# Shaping a minibinder against a BMC domain protein

The target was a BMC domain-containing protein from Lactobacillaceae, of the family that builds bacterial microcompartment shells. Its binding site spanned a helix and the neighbouring strands, with hydrophobic side chains bordered by charged ones.

Target sequence: MNALGLVEVVGFSTAVYVADSMVKTADITISRLERTKGAGWMTIYVNGDVGAVQAAVSDGQAVAEAAGKFVTAKVIARPTDELGKFITEKPAAKVASKMEPKTTKTESKSSKNNK

Starting binder, a helical protein of 73 residues: SRRRAKRKFRRLLRENDPDYGEYDDEEFDELVEVAADDANIDGVVDELKARGVSFETFRRLSKLGVRNYRAQQ

A model of the two together, with the target as the first chain:
Amino acid sequence: MNALGLVEVVGFSTAVYVADSMVKTADITISRLERTKGAGWMTIYVNGDVGAVQAAVSDGQAVAEAAGKFVTAKVIARPTDELGKFITEKPAAKVASKMEPKTTKTESKSSKNNK
Amino acid sequence: SRRRAKRKFRRLLRENDPDYGEYDDEEFDELVEVAADDANIDGVVDELKARGVSFETFRRLSKLGVRNYRAQQ
């Protein structure tokens, strides 16, 4: 099964060598490189086994932090088809649906009362 | 300097990647355009070379291209 990882960094050169470091660290595939408009931030999307993605994202975060260019990172162990399309259409997962882990009530924190 | 940085970037890859011909010209040009938006584009080529970035990674990124946020397929 394929987990999804993302690492967001500042600058193209950072994104490239962070991506390079991640593929050298773990058995993952870079599935997308995305530019966040208005900021020069780049998001690297990787897929692989959940353990591999966790290792890659941890490494990518550390590399970016060492350069002072880290923005954010996230690992999604079992992305749905909706999350898989995130790379193509939707930024950020739809936290209002079942995309968060099922450990608590359904998205009650931000969109729970919206009808 | 943006035009100069783009030429330097292409030259670096051509001189150092034995498989340079595998880059898709249009996607490579898009990748170079994104590199030119980097705040320190003049140093991008030298930094990547100094960090030992794999040219296979560059070729993969070139073939993927860079998508803008909310890009549609």
């Amino acid at each position: 099964m394929n987990a999804l990882g993302l690492v967001e960094v500042v600058g193209f050169s950072t994104a490239v060598y962070v991506a390079d470091s991640m593929v050298k660290t773990a058995d993952i595939t870079i599935s997308r490189l995305e530019r966040t408009k208005g900021a020069g931030w780049m998001t690297i999307y990787v897929n692989g086994d959940v353990g591999a993605v966790q290792a890659a994202v941890s490494d990518g975060q550390a590399v970016a932090e060492a350069a002072g260019k880290f923005v954010t990172a996230k690992v999604i162990a079992r992305p749905t088809d909706e999350l898989g399309k995130f790379i193509t259409e939707k930024p950020a997962a739809k936290v209002a649906s079942k995309m968060e882990p099922k450990t608590t009530k359904t998205e009650s924190k931000s969109s729970k009362n919206n009808k | 300097s943006r035009r100069r940085a783009k030429r330097k970037f292409r030259r670096l890859l051509r001189e150092n990647d034995p498989d340079y011909g595998e880059y898709d010209d249009e996607e490579f040009d898009e990748l170079v355009e994104v590199a030119a938006d980097d705040a320190n584009i003049d140093g991008v080529v030298d930094e990547l070379k100094a960090r030992g970035v794999s040219f296979e990674t560059f070729r993969r990124l070139s073939k993927l291209g860079v998508r803008n946020y909310r890009a549609q397929q």

Target F12, S13, V16, Y17 and D20 lay on the helix, and target I30 through R35 formed the strand side of the site. Below, target residues are always labelled as such, and all others belong to the binder. Each variant was made from the best design so far, called the template. All structures were modelled, so every effect on binding is a prediction, not a measurement.

## 1. L48M

L48M was likely a wash for predicted binding. L48, in helix 3, rested against target S13 and V16. Methionine may have preserved that hydrophobic character, but the variant could not be placed reliably. The template kept leucine.

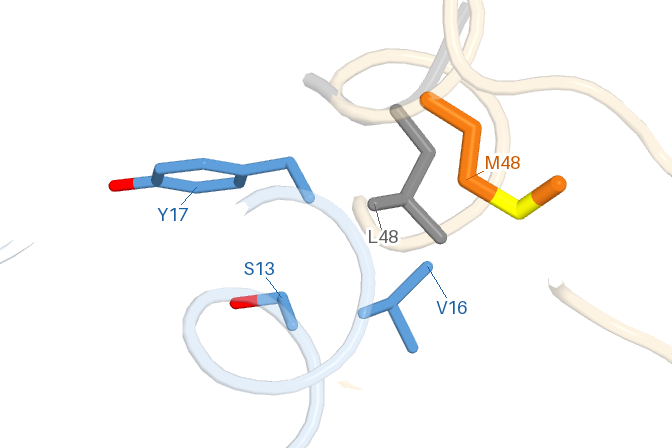
L48M near target S13, V16 and Y17, with the old side chain gray, the new one orange and target residues blue. Each close-up shows one of several predicted models, with close polar atoms joined by dashes; only those that persist from model to model count as bonds in the text.

## 2. F9N/L64T

The F9N/L64T change hurt predicted binding. F9 in helix 1 had touched target F12, and L64 in helix 4 had met target I30 and S31. Smaller, polar replacements plausibly weakened this packing, although the new geometry was uncertain.

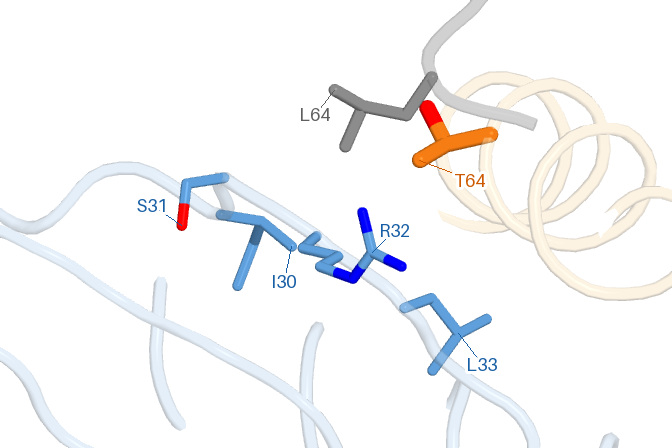
L64T beside target I30, S31, R32 and L33.

## 3. F9N/V66E

The F9N/V66E variant was a weaker predicted binder than the template. It again removed the F9 ring, and put a charge where V66 in helix 4 had leaned on target L33. Either change could have cost hydrophobic contact, but no dependable model showed which.

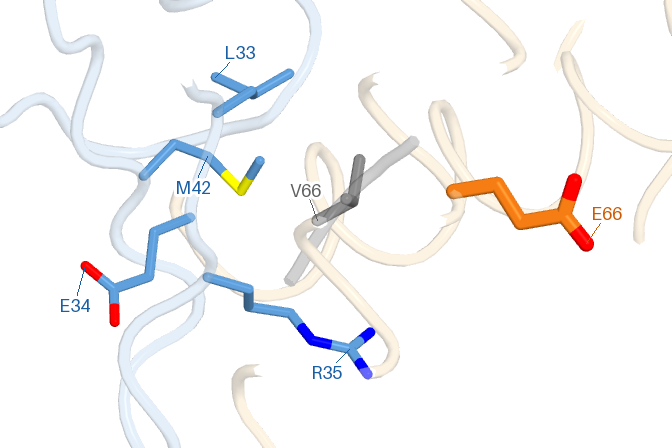
V66E laid onto the template's pose, near target L33, E34, R35 and M42.

## 4. G52Y/V53N

G52Y/V53N was likely a setback in the predictions. In this loop, the G52 backbone had hydrogen-bonded to target K24, while V53 lay against target Y17 and D20. Losing glycine's flexibility or valine's nonpolar surface may have mattered, though the variant's placement was unresolved.

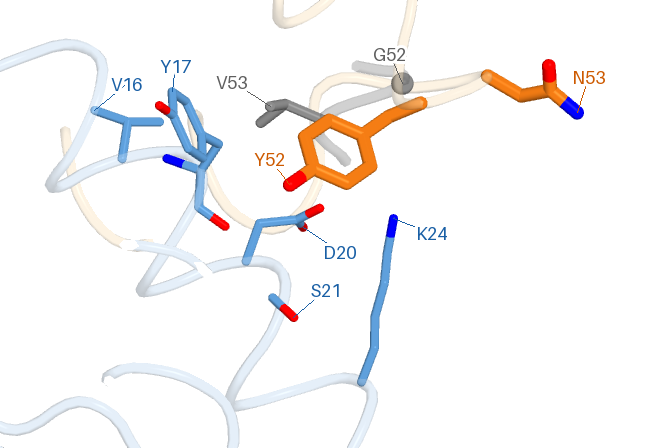
G52Y/V53N laid onto the template's pose, near target Y17, D20 and K24.

## 5. F9K/L64S

The F9K/L64S change impaired modelled binding. Lysine replaced the ring beside target F12, and serine shortened the side chain beside target I30, leaving no trustworthy pose. Although these F9 replacements all fared poorly, each came with a second change, so F9's own contribution remained unknown.

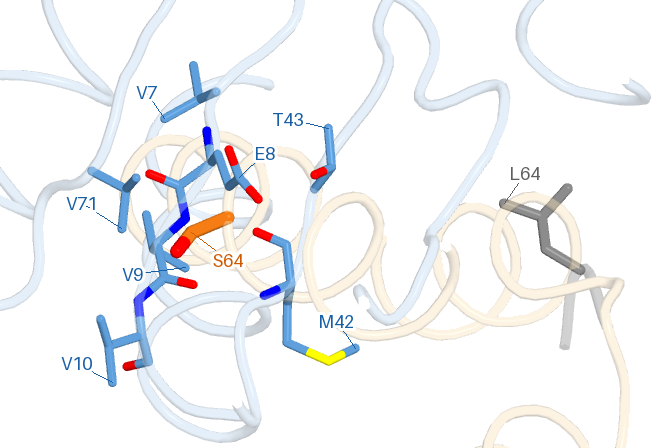
L64S laid onto the template's pose, with target V7 through V10, M42, T43 and V71.

## 6. L48K

The L48K variant was predicted to bind more weakly than the template. Its contacts could not be established. Since methionine, also long and flexible, had been tolerated, the probable problem was lysine's charge beside hydrophobic target V16.

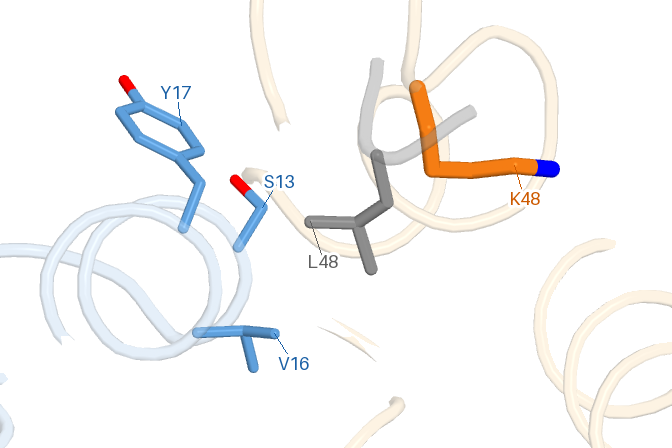
L48K laid onto the template's pose, near target S13, V16 and Y17.

## 7. N68D

N68D was likely a large improvement in predicted binding. N68 in helix 4 had only grazed the target strand. Aspartate settled against target R32, L33 and E34 and formed a salt bridge with that arginine, suggesting that charge pairing helped seat the helix.

Elsewhere, Y69 gained packing with target R35, while T57 lost its hydrogen bond to target D20 and L64 lost contact with target S31. This variant became the template.

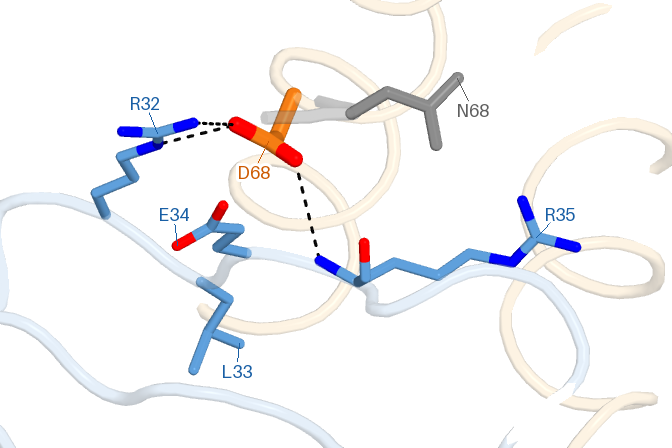
N68D near target R32 through R35, with the old binder laid onto the new pose.

## 8. V53Y/Q72R

The V53Y/Q72R change badly hurt predicted binding. Loop residue V53 had fitted against target Y17 and D20, and Q72 in helix 4 had hydrogen-bonded to the backbone of target R35. The bulkier replacements may have disturbed either site, but no reliable pose emerged.

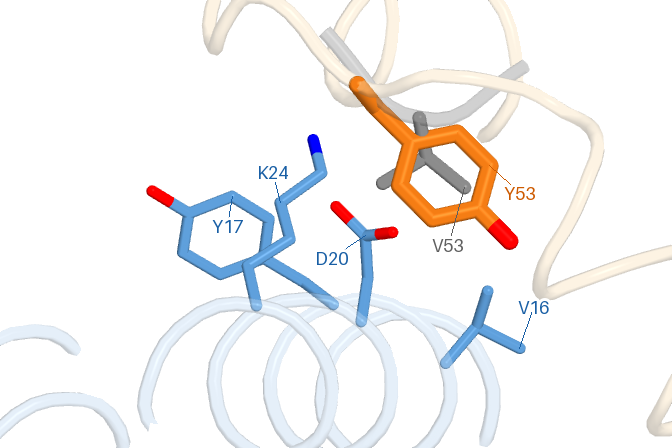
V53Y near target V16, Y17, D20 and K24.

## 9. D68H

The D68H variant was a far weaker predicted binder than the template. Histidine removed the negative charge paired with target R32 and introduced a ring where a compact side chain had fitted. Both charge and shape may have contributed, though the new contacts were uncertain.

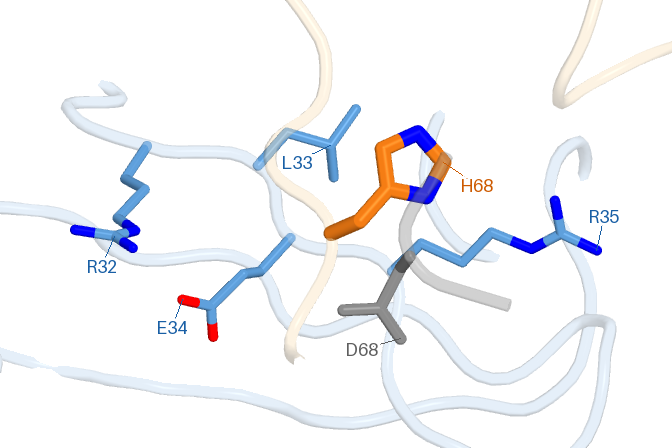
D68H beside target R32, L33, E34 and R35.

## 10. L48I/R67S

L48I/R67S was likely a major setback for modelled binding. Isoleucine kept the contact with target V16. In helix 4, R67 had merely brushed target S31, whereas S67 touched target E34 and made backbone hydrogen bonds with target L33 and R35.

However, the binder shifted, losing the D68 salt bridge and the hydrogen bonds from D38 to target S13. These losses apparently outweighed the gains, a reason to inspect the whole interface after any change.

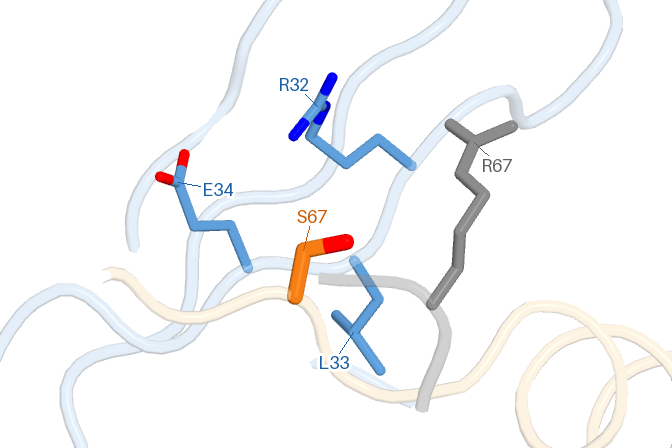
R67S near target R32, L33 and E34, with the old binder laid onto the new pose.

## 11. L31I

The L31I change sharply reduced predicted binding. L31 in helix 2 had packed against target F12, but isoleucine made no lasting target contact, and D68 also lost touch with target L33. Isoleucine branches closer to the backbone than leucine, so shape probably mattered here beyond hydrophobicity.

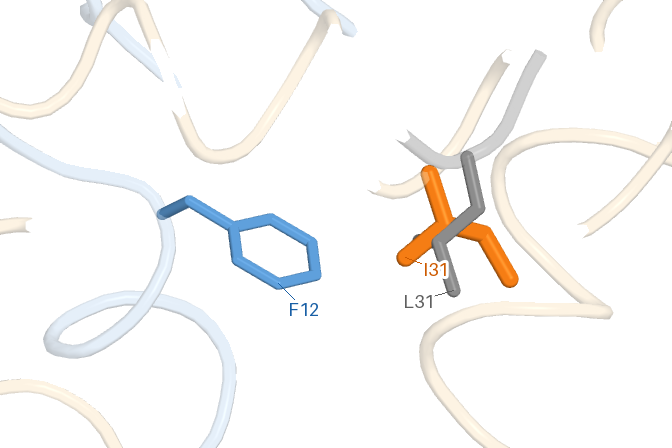
L31I beside target F12.

## 12. E47Q

The E47Q variant was expected to bind less well than the template. E47 in helix 3 had lain against target Y17, while glutamine hydrogen-bonded to target S13 instead. L48 and T57 gained contacts, but V34 and Y69 both lost packing with target R35, perhaps making the exchange unfavorable.

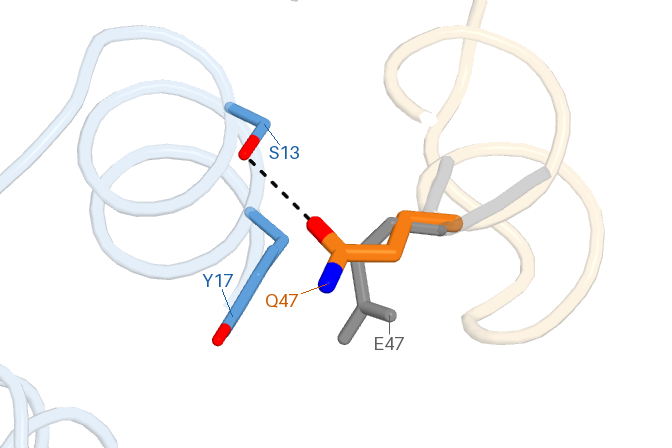
E47Q near target S13 and Y17.

## 13. V44I

V44I was likely an improvement in computed binding. Both side chains, in helix 3, sat against target S13. The extra methyl group may have filled space better, but the unchanged contacts did not explain the gain. I44 joined D68 in the template.

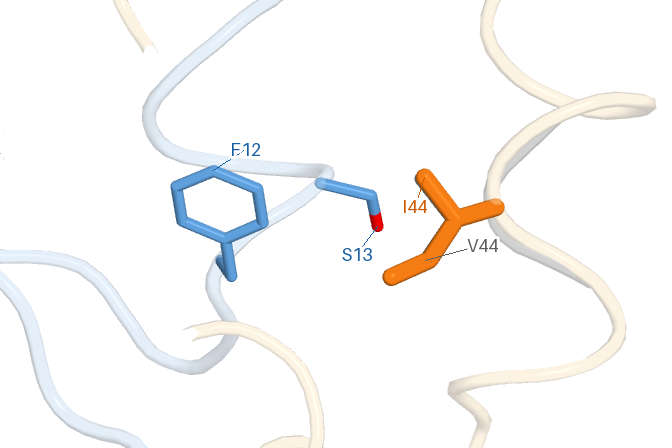
V44I beside target F12 and S13.

## 14. E27D

The E27D change greatly hurt predicted binding. Neither residue, in helix 2, touched the target consistently, and a new contact between V34 and target M42 offered no explanation. Aspartate favors helices less than glutamate does, so an effect on the binder's fold was possible.

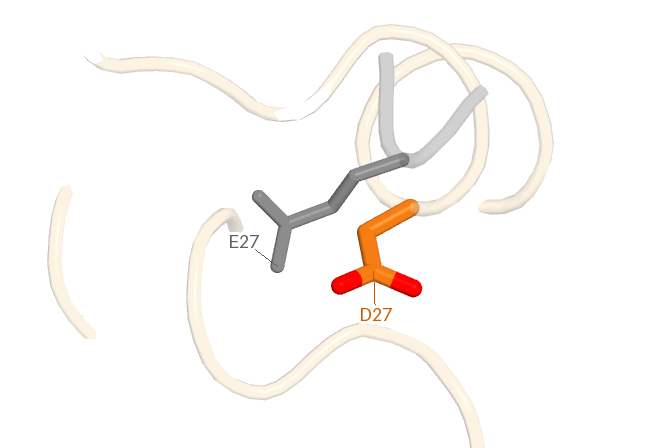
E27D, with the old binder laid onto the new pose and no target residue close enough to draw.

## 15. L61M/S62A

The L61M/S62A variant was a stronger predicted binder than the template. L61 in helix 4 had touched target V16, A19 and I30, and methionine also reached target A15 and L33. Position 62 only skimmed target F12 before and after.

The binder shifted, bringing L48 against target Y17 and letting S54 hydrogen-bond to target D20, while the D68 salt bridge disappeared. Methionine's reach was a plausible contributor, but the changes were not tested separately. Both were carried forward.

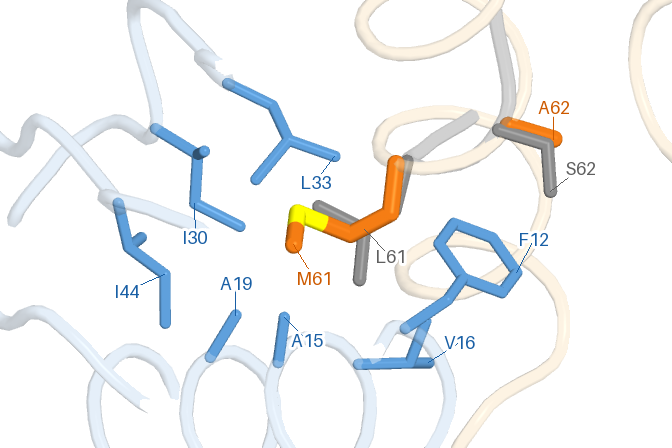
L61M/S62A among target F12, A15, V16, A19, I30 and L33.

## 16. V34I/R51Q

V34I/R51Q was likely a severe setback for predicted binding. Position 34 in helix 2 still met target F12, but D38 lost its packing on that ring. In helix 3, Q51 stayed against target Y17 without the hydrogen bond that arginine had supplied. Either loss could have contributed.

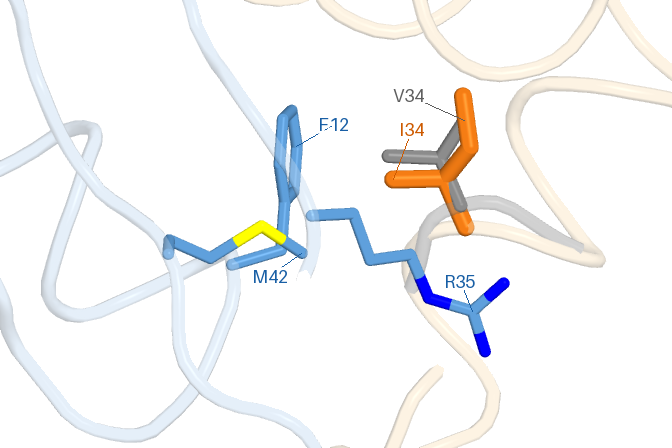
V34I near target F12, R35 and M42.

## 17. D24L/D68N

The D24L/D68N change helped predicted binding. Loop position 24 had no stable target contact in either form. Like aspartate, N68 lay against target L33 and E34 and hydrogen-bonded to the backbone of target R35.

With the salt bridge already gone, the charge at position 68 may have become dispensable. The pose shifted, but the contacts did not account for the gain. Both changes were kept.

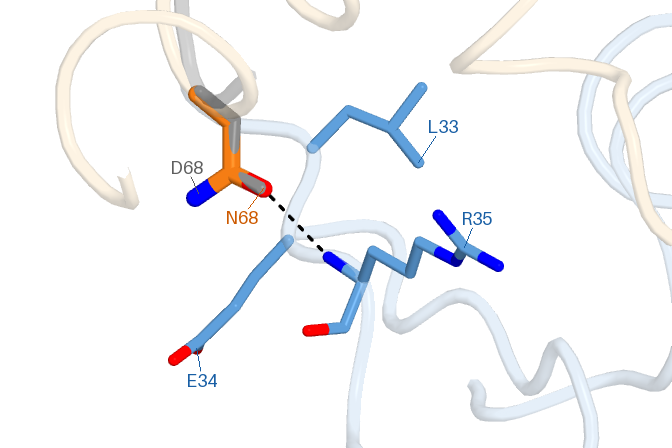
D68N beside target L33, E34 and R35.

## The resulting design

The best design was variant 17, predicted to bind far better than the start, with a confidently modelled interface. It carried D24L/V44I/L61M/S62A, position 68 having returned to asparagine.

Final sequence: SRRRAKRKFRRLLRENDPDYGEYLDEEFDELVEVAADDANIDGIVDELKARGVSFETFRRMAKLGVRNYRAQQ

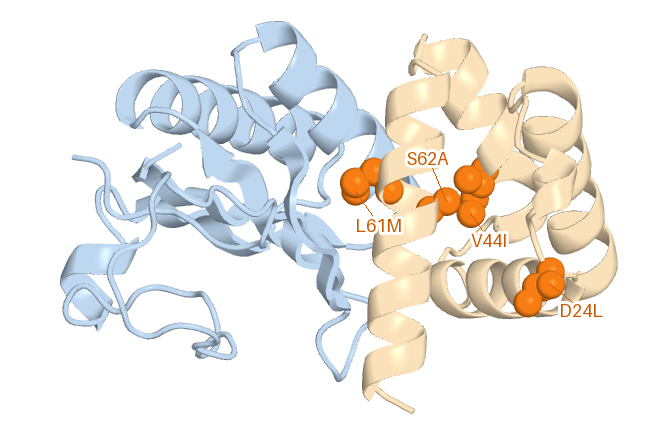
The final complex, with the target pale blue, the binder pale orange and side chains that differ from the start as orange spheres.

## What this target wants

The predictions favored hydrophobic cover for the target helix. L31, V34, A35 and F58 surrounded target F12, isoleucine was preferred to valine at 44, and position 48 suited a nonpolar side chain. Flexible M61, introduced with A62, spanned the target's helix and strand, and L64 covered target I30.

Polar contacts bordered this patch: D37 with target R35, D38 with target S13, R51 with target Y17, the G52 backbone with target K24, and S54 and T57 with target D20. N68 and Q72 held the strand backbone. Position 68 suited a compact polar residue, with aspartate favored when it could pair with target R32.

The predictions argued against lysine at 48, histidine at 68, and paired changes that made hydrophobic contacts polar or enlarged the loop residues at 52 and 53. Even conservative changes such as L31I, E47Q and E27D were disfavored, the last without any steady contact with the target.